Researcher: The target is restriction endonuclease subunit S from Bacillota, the subunit that gives type I restriction enzymes their DNA sequence specificity. The chain used here may be only one domain of it. The binder is a 63-residue miniprotein.

Target sequence: MIARLEEICAINMGQSPDSSTYNEDGNGLPFFQGNADFGEIYPAVRMWCSEPTKIAREKDILISVRAPIGALNIANCECCIGRGLAALTVNEDICAQEYLWHALSGKVDELNSKGTGSTFKAINKKTL

Starting binder: MKISLEELEELLANADEYQPEPDEEDGVTAYLVRFRDEDGRAWLALVIVDPDGNAIMLSVPLN

Here is the predicted structure of the unmutated complex.
């Protein structure tokens, strides 16, 4: 029997703080606004927020919810996430974060490459 | 993958469990969905729906 969804993971939708709290001086938490902040695996800190709104935890999987939707990174620190992002927190007592990261990243690669075009089959398999 | 809103509705109706997470300010909704395929295998899906109704699903096996 698979654990209940809330025991496996939780998603936290980002919320941009007021722009007056943004700074480049390191005051407060690193602030990631969206896909533009993403690196290959970890986002690059370019901005801080002195009064964070929504906070992601280290190891949370960050997901772009604005175009391009579905891009992924891993939070390498406690950070504030803006409207362009959501954070997926994995309960590691139940599921390995590394598994979800690699599995989700593979799906995003399929989505982006068009050539693997498996969207139709995956949906139909399930109704899917 | 991209899915239609009809396909999303069907996924949610047949899911073992799902949680919607709307952002009403921007009109984006994320869904976490736990479901089983026809072979009984458990899956986790993340579906993101933008304000225009375009939906993208990322699904992975849980086991």
């Amino acid at each position: 029997m698979i654990a209940r969804l809330e025991e496996i993971c939780a998603i936290n939708m980002g919320q941009s703080p007021d722009s007056s709290t943004y700074n480049e001086d390191g005051n407060g938490l690193p602030f990631f606004q969206g896909n533009a902040d993403f690196g290959e695996i970890y986002p690059a800190v370019r901005m801080w927020c002195s009064e964070p709104t929504k906070i992601a935890r280290e190891k949370d999987i960050l997901i772009s919810v604005r175009a391009p939707i579905g891009a992924l990174n891993i939070a390498n620190c406690e950070c504030c996430i803006g409207r362009g992002l959501a954070a997926l927190t994995v309960n590691e007592d139940i599921c390995a974060q590394e598994y979800l990261w690699h599995a989700l990243s593979g799906k995003v690669d399929e989505l982006n490459s068009k050539g693997t075009g498996s969207t139709f089959k995956a949906i139909n398999k399930k109704t899917l | 993958m991209k899915i239609s809103l009809e396909e999303l509705e069907e996924l949610l109706a047949n899911a073992d469990e799902y949680q919607p997470e709307p952002d009403e300010e921007d009109g984006v909704t994320a869904y976490l969905v736990r479901f089983r395929d026809e072979d009984g295998r458990a899956w986790l899906a993340l579906v993101i729906v933008d304000p225009d109704g375009n939906a993208i699903m990322l699904s992975v096996p849980l086991n």

What does the site look like?

Modeller: Much of it is nonpolar. The target's Cys9, Ala10, Ile11, Met13 and Leu88 lie on strands, and a helix adds Leu100, Ala103, Leu104 and Leu111. Around them are charged and mixed regions: Arg4 near the N-terminus, Arg66 and Arg83 in loops, Lys107 on the helix, and a loop from Ser118 to Lys126 that holds Phe120, Ile123 and several lysines. The starting binder sets Leu32 against Leu5, Cys9, Ala10, Ile11 and Leu88, and Leu58 against the helix. Its Glu25 and Asp26 face the two loop arginines. Both the structures and the outcomes discussed here come from a structure prediction model; no assay has measured any of them.

Researcher: The first candidate is Lys2→Glu + Asp26→Lys + Leu62→Arg. What do the old residues do?

Modeller: Lys2 has no steady target contact, and Leu62 only grazes Ile8. Asp26 sits in a loop and forms salt bridges with Arg66 and Arg83. The candidate scores far below the parent, which stays the starting design. The model no longer places the binder confidently, so no new contacts can be read. Lys26 probably repels the two arginines, though the three mutations can't be separated.

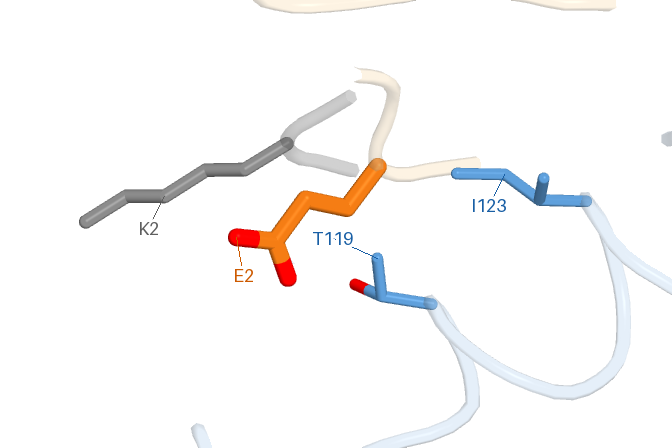
Lys2→Glu laid onto the earlier pose, with the old side chain in gray, the new one in orange and the target's Thr119 and Ile123 in blue. In every panel, a dashed line is a polar contact in that particular model; a bond that most other predictions lack is treated as absent in the text.

Researcher: Next is Glu7→Gln + Ala30→Val, one mutation on the first helix and one on the second strand.

Modeller: Glu7 has no steady partner, and Ala30 makes only slight contact with the target's Ile11 and Met13. The pair is predicted to improve binding and becomes the parent. Gln7 now rests on Phe120, while Val30 packs against Ile11 and Met13. Valine's larger nonpolar side chain probably suits those two neighbours, but the gain belongs to the pair.

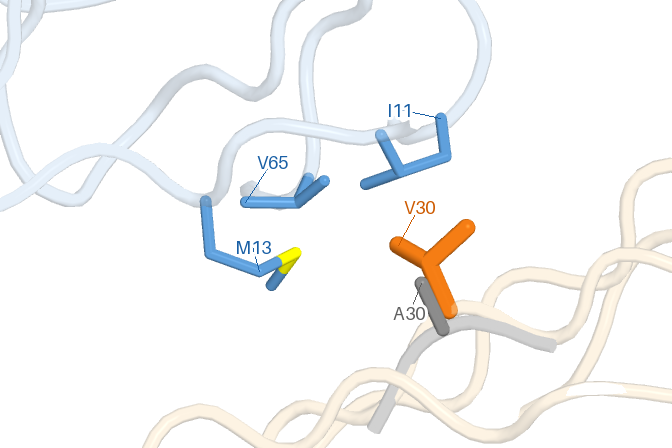
Ala30→Val beside the target's Ile11, Met13 and Val65.

Researcher: What about Leu44→Phe, alone, on the third strand?

Modeller: Leu44 packs on Cys9 and Leu100 of the target. The candidate scores about level with the parent, which is kept. Phe44 holds both contacts and adds Leu5, but elsewhere Met1 loses Phe120 and Leu32 loses Cys9. The extra aromatic bulk may gain in one place roughly what is lost in others.

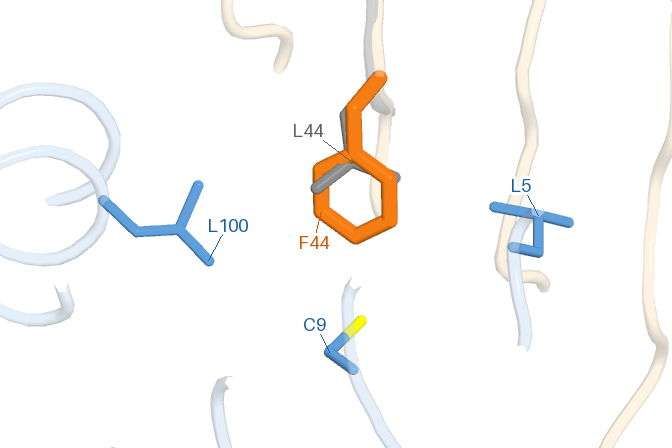
Leu44→Phe with the target's Leu5, Cys9 and Leu100.

Researcher: Now Glu17→Asp on the first strand, which keeps the charge but shortens the side chain.

Modeller: Glu17 packs on Arg4 and Leu5, and its side chain hydrogen-bonds to the backbone of Leu5. The mutation is predicted to impair binding, so the parent stands. Asp17 keeps the hydrogen bond and the Leu5 contact but no longer packs on Arg4. The shorter side chain probably can't serve both neighbours.

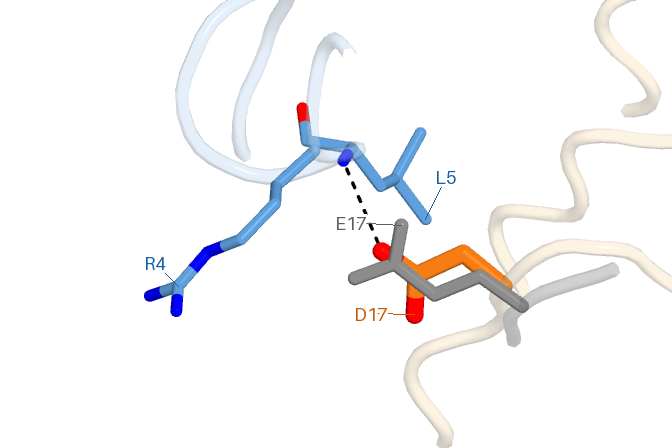
Glu17→Asp near the target's Arg4 and Leu5.

Researcher: Then Gln7→Met + Glu38→Thr + Ile48→Trp.

Modeller: In the parent, Gln7 lies on Phe120, Glu38 on Asn124, and Ile48 on Ile63, Val65 and Ile69. The trio scores far below the parent and is dropped. There is no trustworthy pose to read. Tryptophan is much larger than isoleucine and may not fit among those nonpolar residues, but the other two mutations could share the blame.

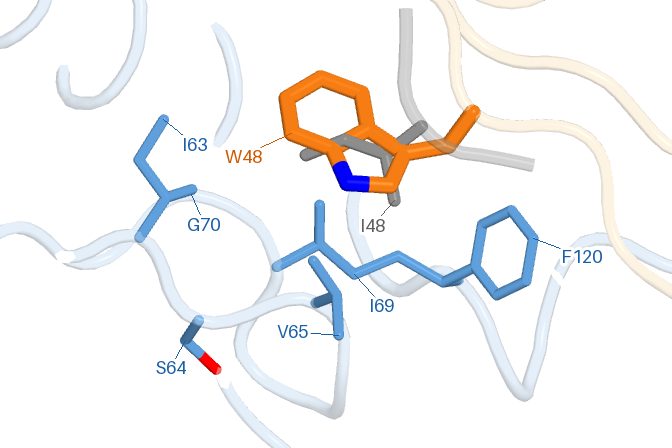
Ile48→Trp among the target's Ile63, Ser64, Val65, Ile69, Gly70 and Phe120.

Researcher: Back to position 17, with Glu17→Ala. That removes the carboxylate altogether.

Modeller: It also removes the group that bonds to the Leu5 backbone and the reach towards Arg4. Binding is predicted to be impaired severely, and the parent is unchanged. Ala17 just brushes Leu5. With a single mutation the loss can be assigned to this position, most likely to the missing charge and hydrogen bond.

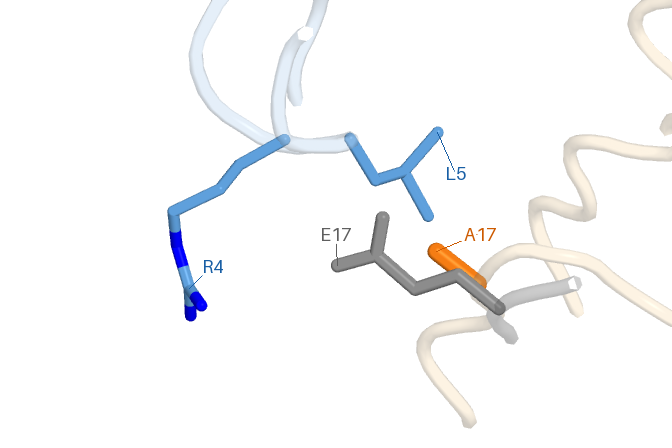
Glu17→Ala with the target's Arg4 and Leu5.

Researcher: The next candidate is Lys2→Arg + Ser59→Asp. What are those two near?

Modeller: Lys2 lightly touches Leu111, and Ser59, on the fourth strand, lightly touches Lys107. Together the mutations are predicted to improve binding, and the candidate replaces the parent. Arg2 now packs on Leu111, and Asp59 forms salt bridges with Lys107 and Lys121. A negative charge between two lysines is a plausible source of the gain, although Arg2 may contribute.

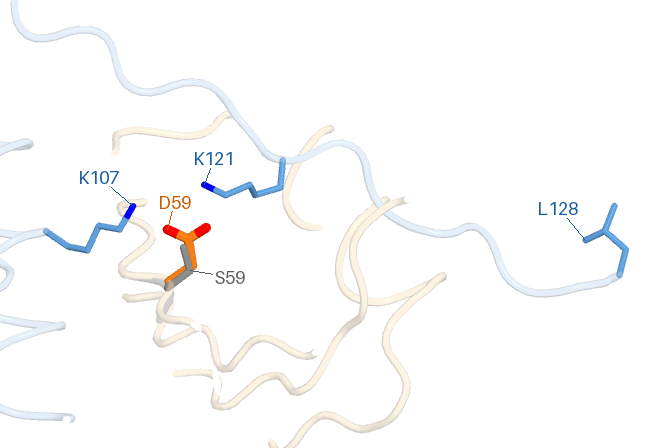
Ser59→Asp near the target's Lys107, Lys121 and Leu128.

Researcher: Glu21→Thr comes alone, on the first strand.

Modeller: Glu21 packs on Ile11 and Met13, a charged side chain against two nonpolar ones. The mutation scores above the parent and is carried forward. Thr21 keeps both contacts. Nearby, Val28 gains Met13 and Ile48 gains Ile63, while Leu44 loses Cys9. Removing a charge from a nonpolar patch is the likely benefit.

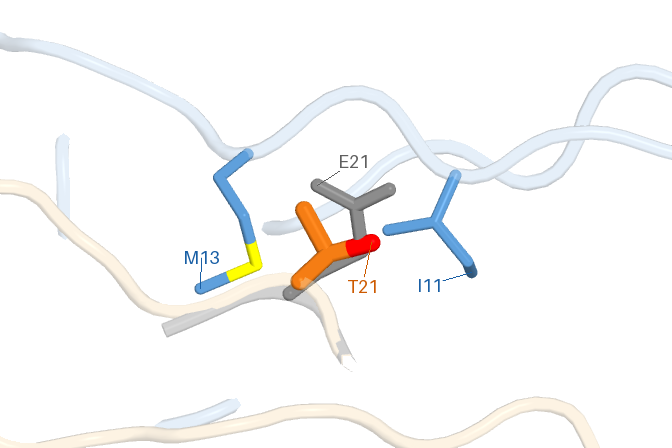
Glu21→Thr against the target's Ile11 and Met13.

Researcher: Now Glu10→Tyr + Ala15→Arg, at the helix and the loop after it.

Modeller: Glu10 forms a salt bridge with Lys125, and Ala15 barely reaches Lys126. The pair scores far below the parent, which remains. Tyr10 packs on Thr127 instead, and Arg15 finds no steady partner. Ile3, Leu11 and Asn14 also lose their contacts with Phe120, Ile123 and Lys125. This loop is rich in lysine, so trading an acid for a neutral residue and adding an arginine probably both work against it.

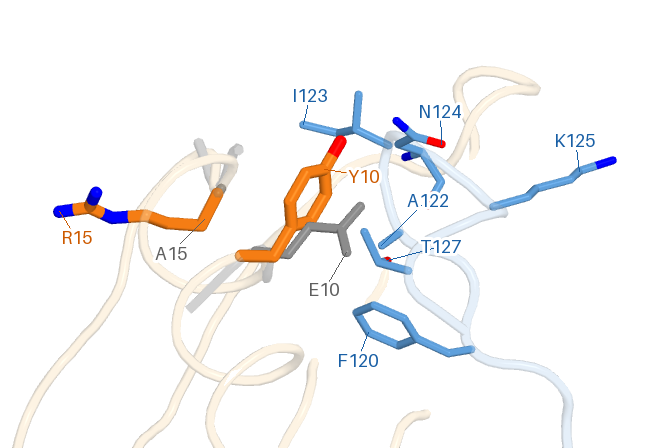
Glu10→Tyr + Ala15→Arg by the target's Phe120, Ala122, Ile123, Asn124, Lys125 and Thr127.

Researcher: Asp23→Asn + Glu38→Phe + Trp43→Phe is next.

Modeller: None of the old residues is strongly engaged: Asp23 grazes Met13, Glu38 grazes Asn124, and Trp43 has no steady contact. The candidate is predicted to bind about as well as the parent, which is retained. Asn23 now packs on Met13, Phe38 only skims Ala122, and Phe43 still touches nothing steadily. Leu62 loses Ile8. The contacts change little, in keeping with the level result.

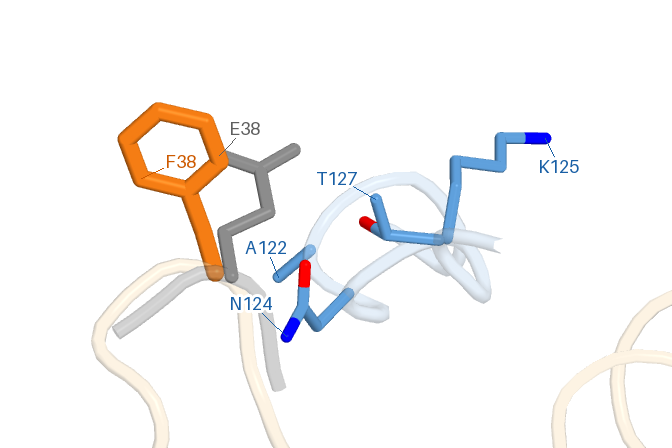
Glu38→Phe near the target's Ala122, Asn124, Lys125 and Thr127.

Researcher: Position 17 again, this time with a reversed charge: Leu11→Ile + Glu17→Lys.

Modeller: Leu11 packs on Ile123, and Glu17 still holds Arg4 and Leu5. The candidate is predicted to impair binding badly, so the parent stays. The whole pose shifts, and neither new residue has a steady contact. Tyr18 picks up Ile11 and Met13, while Met1 and Ile3 come away from Phe120. Lysine probably repels Arg4, but Leu11→Ile may add to the damage.

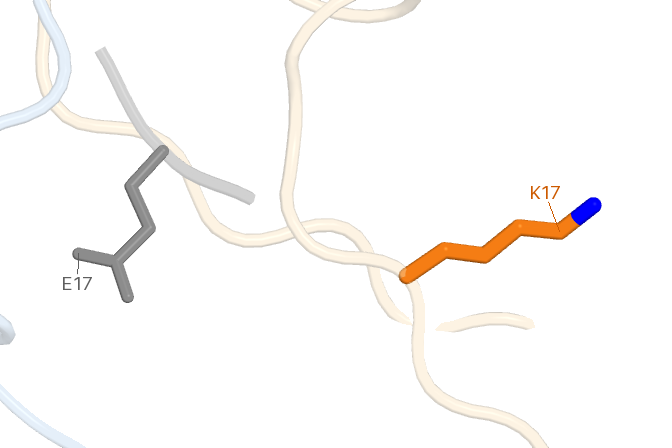
Glu17→Lys with the old binder laid onto the new pose, where no target residue is close enough to be drawn.

Researcher: What follows from Met1→Lys + Ala15→Ser + Asn54→Lys?

Modeller: Met1 packs on Ser118, Thr119 and Phe120. Ala15 and Asn54 have only faint contacts, with Lys126 and Ile69. The trio scores far below the parent and goes no further. Lys1 keeps Thr119 and Phe120 but loses Ser118, and the other two new residues touch nothing steadily. Adding positive charge near a lysine-rich loop is a likely handicap, shared among the mutations in unknown proportion.

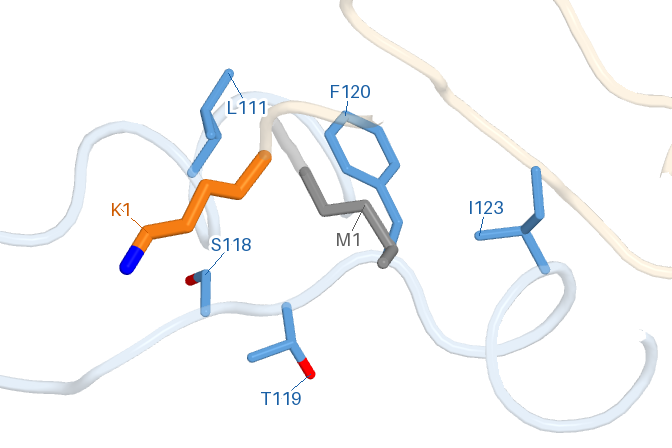
Met1→Lys near the target's Leu111, Ser118, Thr119, Phe120 and Ile123.

Researcher: Glu24→Lys + Leu46→Tyr changes a loop and the middle of the third strand.

Modeller: Glu24 scarcely meets the target's Gln15, whereas Leu46 packs on Ile63. The candidate falls far below the parent, which is kept. The binder's placement becomes unreliable, so the new contacts are unknown. Tyrosine is bulkier and more polar than leucine, which may suit this nonpolar spot poorly; the part played by Lys24 is unclear.

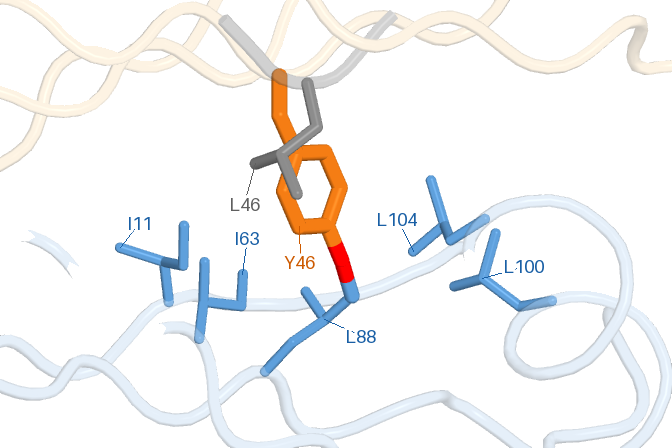
Leu46→Tyr among the target's Ile11, Ile63, Leu88, Leu100 and Leu104.

Researcher: Asp16→Phe is a single mutation at the start of the first strand.

Modeller: Asp16 has no steady target contact. The mutation is predicted to impair binding strongly, and the parent holds. Phe16 finds no steady partner either. Elsewhere, Arg34 exchanges Ile2 for Ile8, Ile48 loses Ile63 and Leu62 loses Ile8. These shifts hardly explain so large a drop.

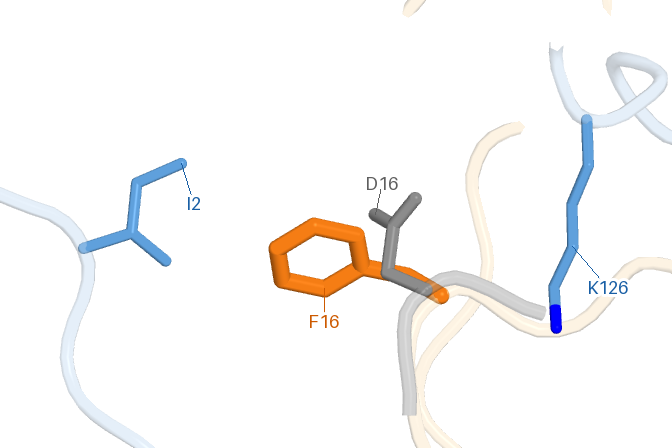
Asp16→Phe with the target's Ile2 and Lys126.

Researcher: Three core-facing positions change in Leu32→Phe + Phe35→Tyr + Leu46→Lys.

Modeller: Leu32 packs on Leu5, Cys9, Ala10, Ile11 and Leu88, Phe35 on Ile123, and Leu46 on Ile63. The candidate scores far below the parent and is set aside. Again the model gives no dependable pose. A charged lysine beside Ile63 is the clearest mismatch, but the data don't isolate it.

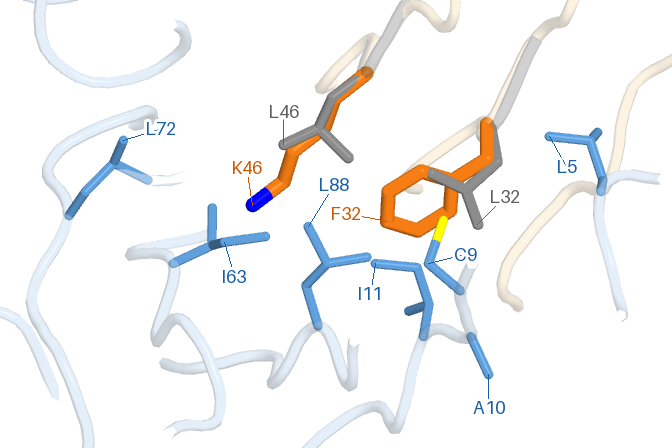
Leu32→Phe + Leu46→Lys laid onto the earlier pose, with the target's Leu5, Cys9, Ala10, Ile11, Ile63, Leu72 and Leu88.

Researcher: Asp16→Phe returns, now in company: Asp16→Phe + Asp26→Leu + Arg34→Thr.

Modeller: Asp26 has its salt bridges to Arg66 and Arg83. Arg34 packs on Ile2 and Leu5, and its side chain hydrogen-bonds to the backbone of Ala3. The trio is predicted to improve binding and becomes the parent. Phe16 now packs on Ile2, Leu26 lies against both arginines, and Thr34 keeps Ile2 and Leu5 without the hydrogen bond. Glu25 gains a salt bridge with Arg83. The smaller Thr34 may leave room for Phe16, but no candidate tests that pair alone.

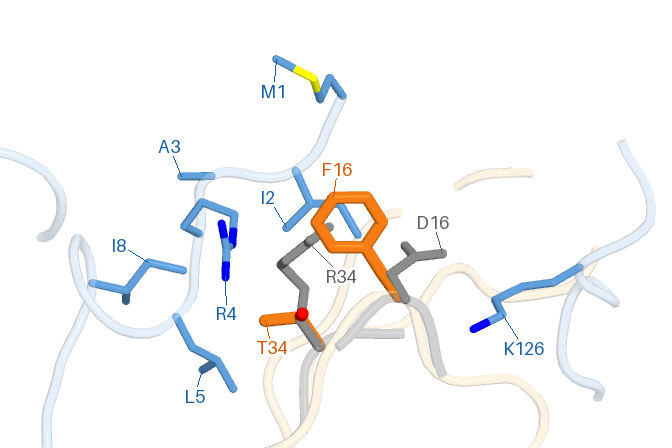
Arg34→Thr + Asp16→Phe near the target's Met1, Ile2, Ala3, Arg4, Leu5, Ile8 and Lys126.

Researcher: And Arg2→Glu + Thr21→His + Val60→Phe?

Modeller: Arg2 packs on Leu111, Thr21 on Ile11 and Met13, and Val60 on Ala103 and Leu104. The candidate scores far below the parent, which is unchanged. Glu2 hardly touches Leu111 or Phe120. His21 keeps its contacts, and Phe60 even adds Cys95 and Leu100. Met1 and Gln7 lose theirs in the Ser118 to Phe120 stretch. Phe60's added contacts evidently don't rescue the trio, and the contacts don't show which mutation does the harm.

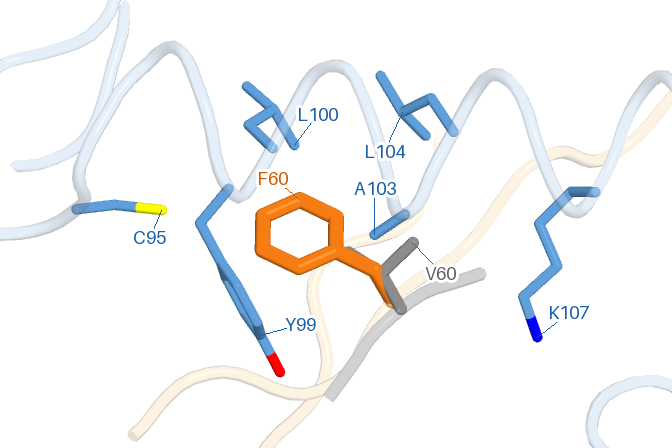
Val60→Phe with the target's Cys95, Tyr99, Leu100, Ala103, Leu104 and Lys107.

Researcher: Which design stands as the overall best?

Modeller: The parent that carries Lys2→Arg, Glu7→Gln, Asp16→Phe, Glu21→Thr, Asp26→Leu, Ala30→Val, Arg34→Thr and Ser59→Asp. It scores far above the starting design, and its predicted interface is confident.

Final binder: MRISLEQLEELLANAFEYQPTPDEELGVTVYLVTFRDEDGRAWLALVIVDPDGNAIMLDVPLN

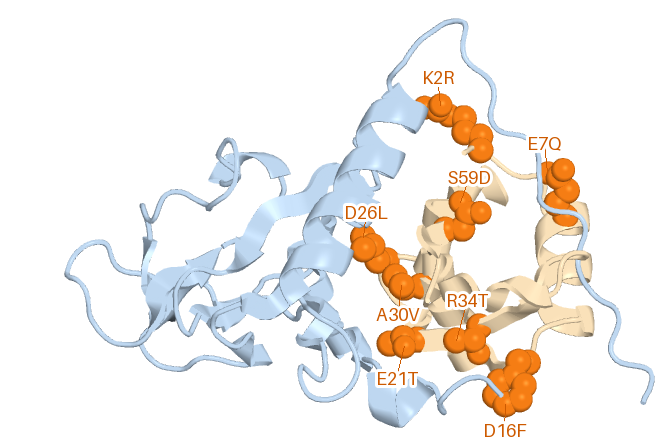
The whole final complex, with the target in pale blue, the binder in pale orange and the side chains that differ from the start as orange spheres.

Researcher: What, then, does this target want from a binder?

Modeller: The predictions favor a nonpolar centre with well-placed acids around it. Leu32, Leu44, Leu46, Ile48, Leu58 and Val60 carry much of the nonpolar contact. Position 44 tolerates phenylalanine, while candidates that put tyrosine or lysine at 46, or tryptophan at 48, all fare badly, though always alongside other mutations. Facing Ile11 and Met13, a modest uncharged side chain is favored: Thr21 is supported on its own, Val30 only as part of a pair.

Position 17 gives the firmest lesson. It wants glutamate, long enough to reach Arg4 and bond to the Leu5 backbone; aspartate is predicted to be worse, and alanine much worse. Asp59 suits Lys107 and Lys121, and Glu25 suits Arg83. Position 26 can apparently do without its acid, since leucine appears in an improved trio, but lysine there is a poor prospect.

Near the lysine-rich loop, the predictions advise against extra positive charge and favor keeping Met1 on Phe120. Arginine at position 2 looks better than glutamate, with the doubt that it was never tested alone. Phe16 is a caution about context: alone it is predicted to hurt, yet it belongs to the best design alongside Leu26 and Thr34.